# Fitting a Minibinder to a Pseudomonas DUF4952 Protein

The surface at issue was a patch of strands and loops on a DUF4952 domain-containing protein from Pseudomonas, where hydrophobic side chains lay among charged ones. The binder was a helical miniprotein of 71 residues.

Target sequence: MRPLITLALLLLCGALQAAPQCADFLGALGAYPKGIEYLGCRQEPELQTAPLIATYRVKGAEAGAAEGYLHHAFGMPRLLFICCMWDSFRHFHRAPQSGIGYEILMASEETPVNQRSQWARIEFFYITVSVDTLEP

Starting binder: GLSGLGPFSKEDFEEIKKLYEKNKKSLSQLKLAEEVVELILKIMERNGIKDANEKNAKQQYRMFIREVEFQ

Predicted starting complex, target first:
């Protein structure tokens, strides 16, 4: 009688606490270089998986260090220059400790600068790290 | 395969590829992108994709280039 009610309440509480929350996802994954500036996190309910998207900005002079960090820490591919910007393409990383899946992307603003050695001439690169809230 | 994993049907992918290959040697990289991105956006719209916009069409173009030039 009392034990069954207690068990049911515990099961109900556990089910109610599964929702992911917006946060500085790179910060949750580790300490990142000072050149990466966190801009905030927001949900995009218009997209199919209603993801939570953390956004970061990086000056061009610091973008090589940011790329190297994301590559070393998470296996993000190096950026390619493909019409008309540098782009890593979306890279999936599952955090081993939490089991949370993150999609990581680094890209420049649109630019004619097509040589890696000249990234300092690009004003900004951006990083997004997102967590899906719905299954695809 | 690679052609089947694109954003659209096999027929849509071939339409994109045809325009790209037709023009890639005669247009600048920027002008080629503008032409193909416009086609991709139209394809997204006719397929009823909710987030059909220029930003997402450009991303699809970059994925297409990655597949056809950098596999």

The target's strands supplied Leu80, Ile82, Met85, Asp87 and Leu105 to the site, and its loops supplied Glu46, Leu47, Cys83, Cys84, Phe89, Arg90 and Glu110. All structures and binding effects here came from computation, not measurement.

Each round made one swap in the current lead, the best design up to that point. The first lead was the starting binder, which could not be placed on the target with confidence.

## The binder's second and third helices

Round 1 made L30K in helix 2, and the model expected binding to hold. A hydrophobic leucine became a flexible, positively charged lysine, but neither version had a dependable position on the target. The swap was set aside.

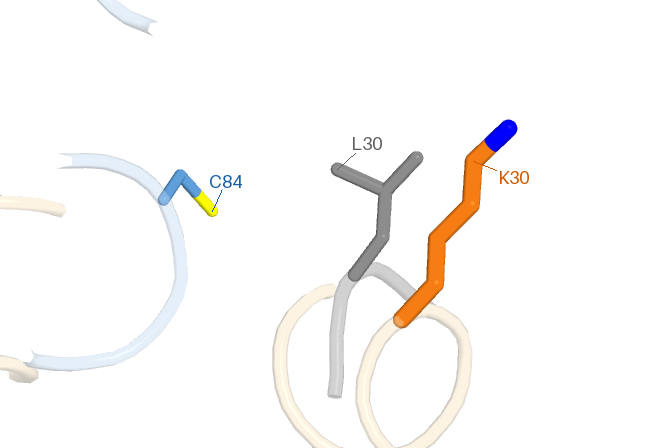
L30K beside the target's Cys84, with the old side chain in gray, the new one in orange and the target residue in blue. These views use one predicted model apiece and draw its polar contacts as dashes; only those that persist from model to model count as bonds in the text.

In round 2, R62K in helix 3 was predicted to weaken engagement with the target. Lysine kept the positive charge but gave up arginine's flat guanidinium group, which can donate several hydrogen bonds. Without a reliable pose, the loss could not be traced to a contact.

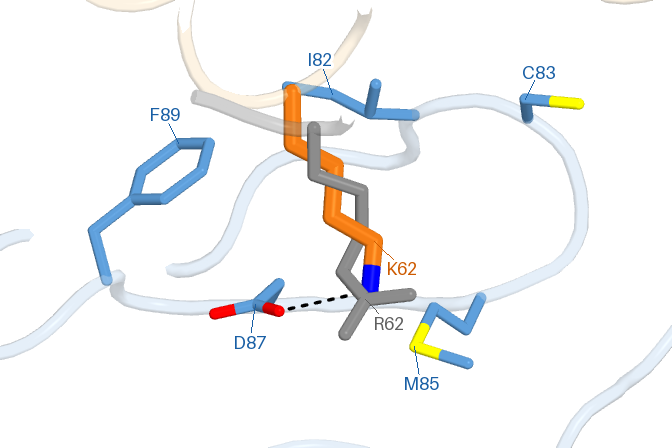
R62K with the target's Ile82, Cys83, Met85, Asp87 and Phe89.

Given F70H, near the end of helix 3, the round 3 variant was expected to roughly equal the current lead. The smaller, more polar ring left the binder's placement unresolved, and Phe70 stayed.

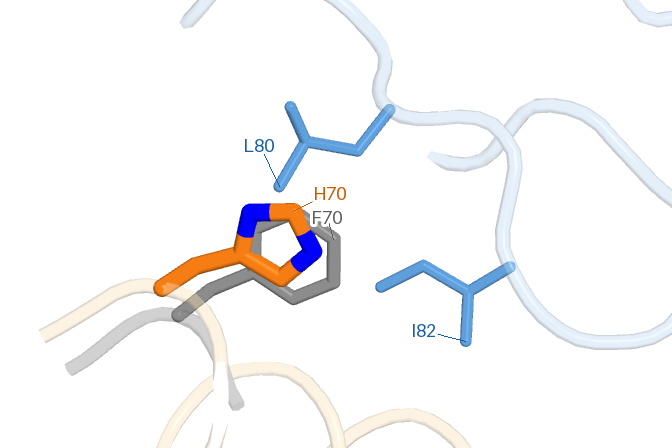
F70H with the target's Leu80 and Ile82.

For R66G in round 4, predicted binding was weaker than the current lead's. Glycine removed a long side chain from helix 3 and tends to destabilize helices. Either effect might have mattered, but the structures were too uncertain to tell.

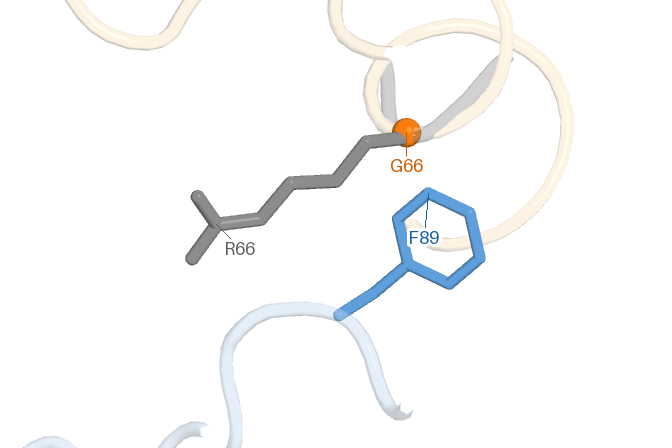
R66G with the target's Phe89, the old binder overlaid on the new pose.

For Q59E in round 5, the model expected binding to stay level. This helix 3 side chain kept nearly the same shape while gaining a negative charge. No clear docking arrangement emerged, and the swap was not kept.

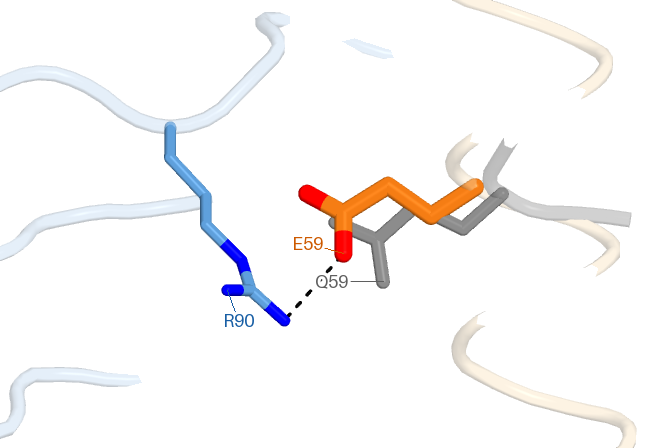
Q59E with the target's Arg90.

In round 6, the F70K variant's modelled engagement faded. Since histidine had been tolerated here, the position may have preferred a ring to a charged chain, although no trustworthy contacts were available to confirm it.

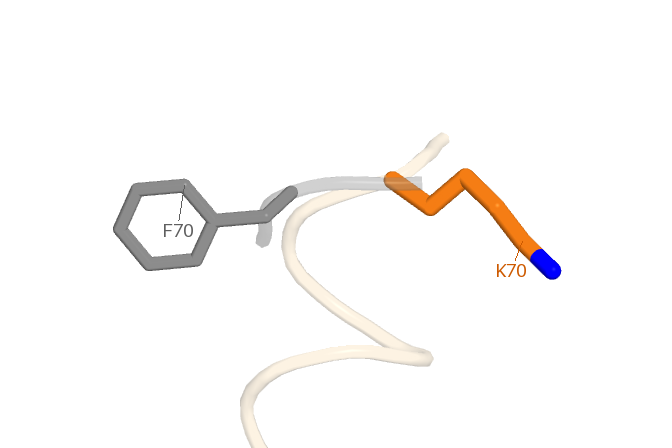
F70K, the old binder overlaid on the new pose, with no target residue near enough to draw.

## Positions 59 and 62 of helix 3

Given R62A, the round 7 variant was expected to fall short of the current lead. Its placement was again uncertain. Alanine suits helices well, so the loss of arginine's side chain seemed a likelier cause than a disturbed fold.

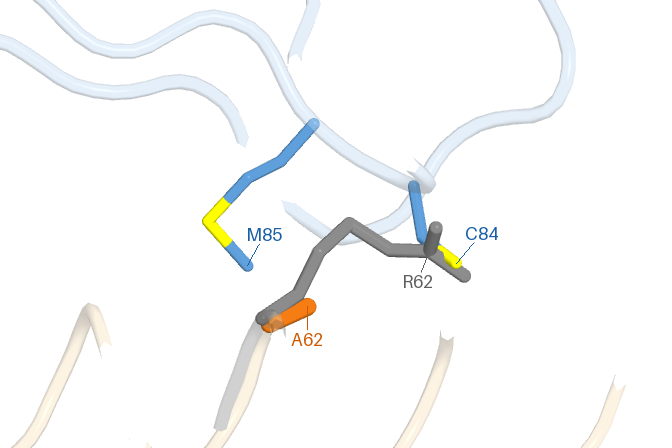
R62A with the target's Cys84 and Met85, the old binder overlaid on the new pose.

For Q59W in round 8, computed binding was weaker than the current lead's. Tryptophan's fused rings may have been too bulky for this position, but no settled pose showed whether they were.

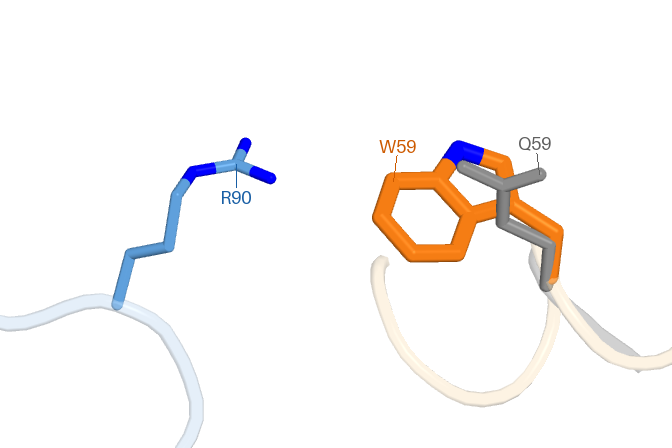
Q59W with the target's Arg90, the old binder overlaid on the new pose.

Round 9 made R62N, and the model expected binding to fall. Contacts still could not be assigned. With lysine, alanine and asparagine all faring worse, position 62 appeared to need arginine's particular combination of reach, charge and hydrogen bonding. The starting binder remained the current lead.

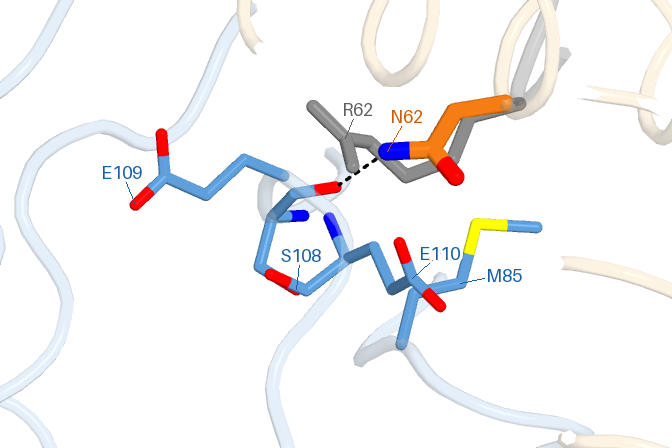
R62N with the target's Met85, Ser108, Glu109 and Glu110, the old binder overlaid on the new pose.

In round 10, the Q59Y variant's predicted engagement intensified, and it became the current lead. Unlike the glutamine version, it had a well-defined pose. The binder's Tyr59 rested against the target's Phe89 and Arg90 and formed a hydrogen bond to the Arg90 backbone.

Tyrosine offers both a flat ring for packing and a hydroxyl for hydrogen bonding. That pairing plausibly suited this loop, since glutamine and glutamate lack the ring, while tryptophan is larger and holds its hydrogen-bond donor in a different place.

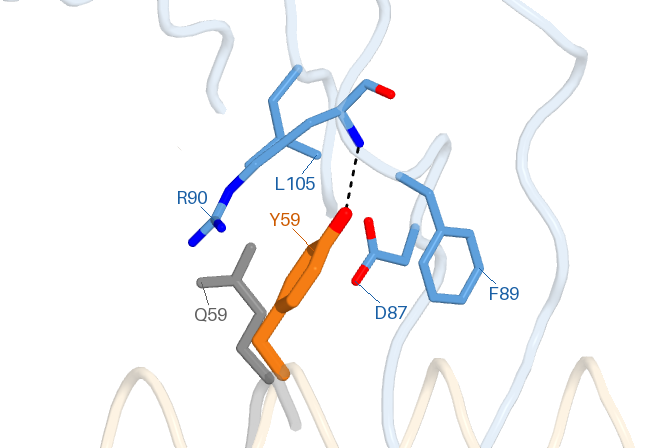
Q59Y with the target's Asp87, Phe89, Arg90 and Leu105.

## Helix 2 and the target's cysteine loop

Given Q29D, the round 11 variant was expected to surpass the current lead, and the swap was carried forward. Glutamine and the shorter, negatively charged aspartate both lay against the target's Cys83, so the contacts did not explain the gain.

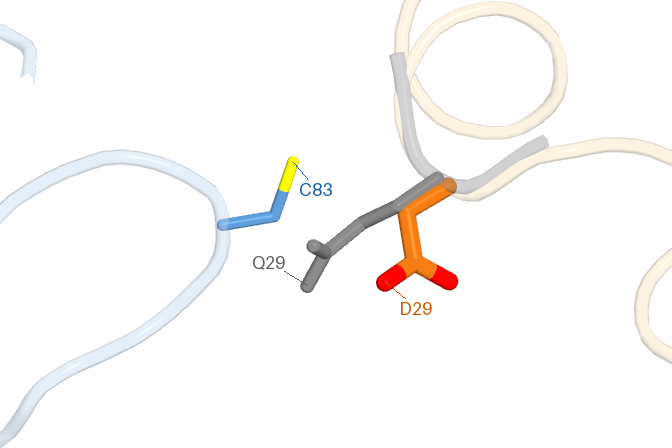
Q29D with the target's Cys83.

For L30K, tried again in round 12, predicted binding was stronger than the current lead's, and the swap was kept. Leucine had only grazed the target's Cys83 and Cys84, whereas lysine settled against Cys84. Elsewhere, the binder's Lys50 gained a hydrogen bond to the backbone of the target's Glu46.

Lysine can pack with its hydrocarbon stem while leaving its charge in water. The same swap had made little difference in round 1, which suggested that its benefit depended on Tyr59, Asp29 or both being in the binder.

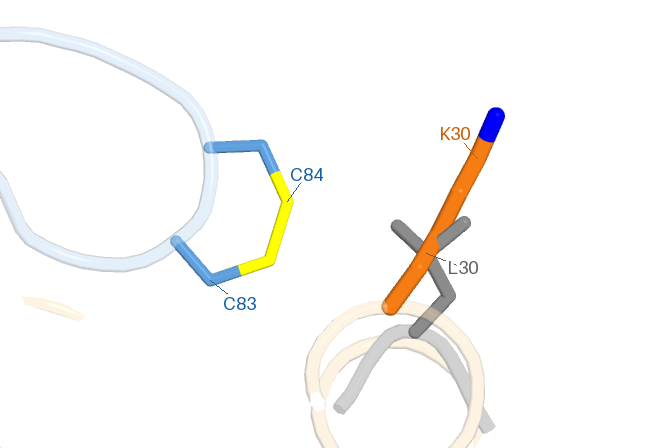
L30K with the target's Cys83 and Cys84.

## Around the target's Ile82, Cys83 and Phe89

For I65V in round 13, the model expected binding to rise, and the variant became the current lead. Valine, one carbon smaller, preserved this helix 3 position's contact with the target's Ile82, while the binder's Ala33 newly met the target's Cys83. The smaller side chain may have allowed a closer fit.

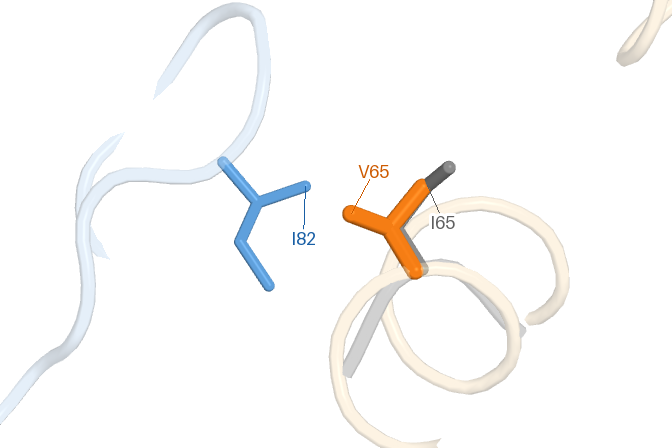
I65V with the target's Ile82.

In round 14, the M63L variant's modelled engagement remained steady, and Met63 stayed in helix 3. Both hydrophobic side chains leaned on the target's Phe89. The contact between the binder's Ala33 and the target's Cys83 disappeared at no evident cost, casting doubt on it as the sole source of the previous gain.

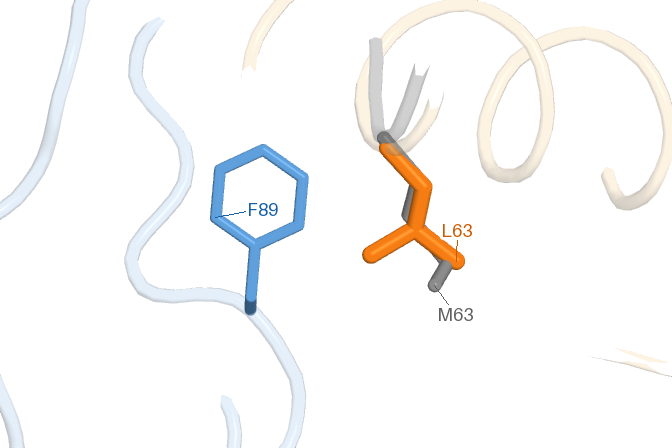
M63L with the target's Phe89.

Given V65F, the round 15 variant was expected to fall far short of the current lead, and it was discarded. Valine had fitted against the target's Ile82, but with phenylalanine the binder could no longer be placed reliably. The ring probably overfilled a tight space, consistent with valine's advantage over isoleucine.

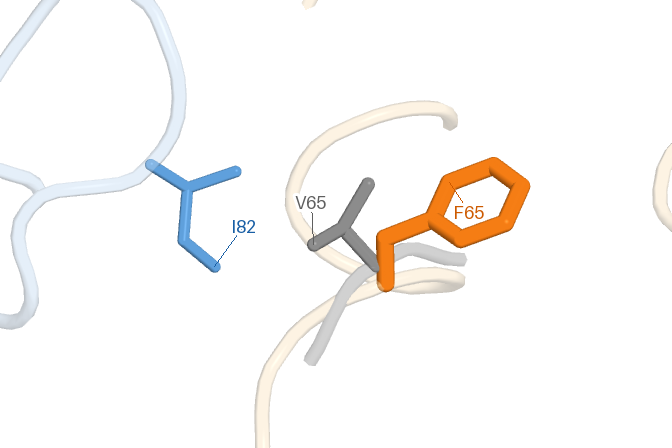
V65F with the target's Ile82, the variant overlaid on the earlier design's pose.

For D29E in round 16, predicted binding was on par with the current lead's, so Asp29 stayed. Both acids touched the target's Cys83. Because glutamate is about the size of the original glutamine yet matched aspartate, the earlier gain probably owed more to charge than to length, although no charged partner was identified.

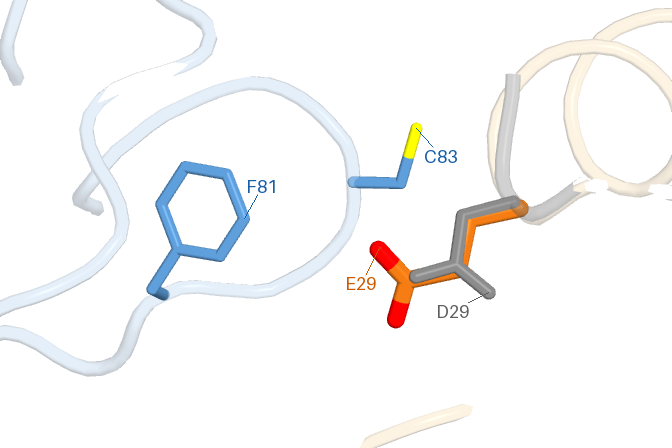
D29E with the target's Phe81 and Cys83.

## The whole interface

The best design overall was the round 13 variant, carrying Q59Y, Q29D, L30K and I65V. It had a confidently modelled interface and was predicted to bind far better than the starting binder.

Final binder: GLSGLGPFSKEDFEEIKKLYEKNKKSLSDKKLAEEVVELILKIMERNGIKDANEKNAKYQYRMFVREVEFQ

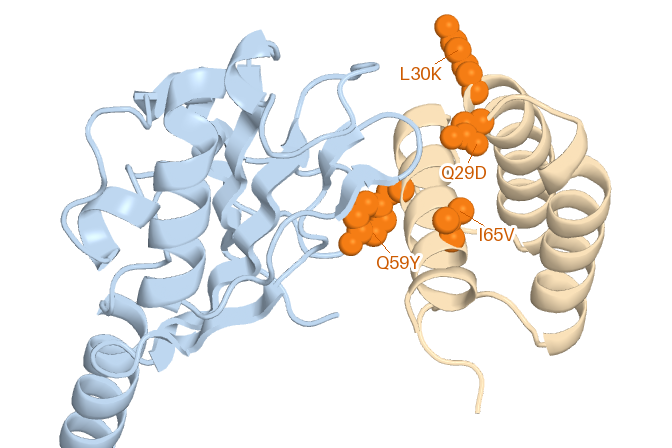
The final complex, with the target in pale blue, the binder in pale orange and the side chains that differ from the start as orange spheres.

The predictions favored a binder that laid helix 3 across the target's Leu80, Ile82 and Phe89. Tyrosine at binder position 59 joined ring packing to a backbone hydrogen bond. The binder's Arg62 lay against the target's Ile82, Met85 and Phe89 and formed a salt bridge with Asp87, a double role that may explain why its replacements fared worse in the starting binder. The binder's Arg66 covered the target's Leu80 and Phe89, and its Phe70 covered Leu80 and Ile82. Two untested binder residues also took part: Lys58 formed a salt bridge with the target's Glu110, and Asp51 touched the target's Leu47.

Alongside Tyr59 and the two arginines, the predictions favored a small hydrophobic side chain at binder position 65, methionine or leucine at 63, and a ring at 70. Facing the cysteine loop, they favored an acid at 29 and, with the earlier swaps in place, lysine at 30. They argued against replacing Arg62, and against tryptophan at 59, glycine at 66, lysine at 70 and, most strongly, bulky phenylalanine at 65.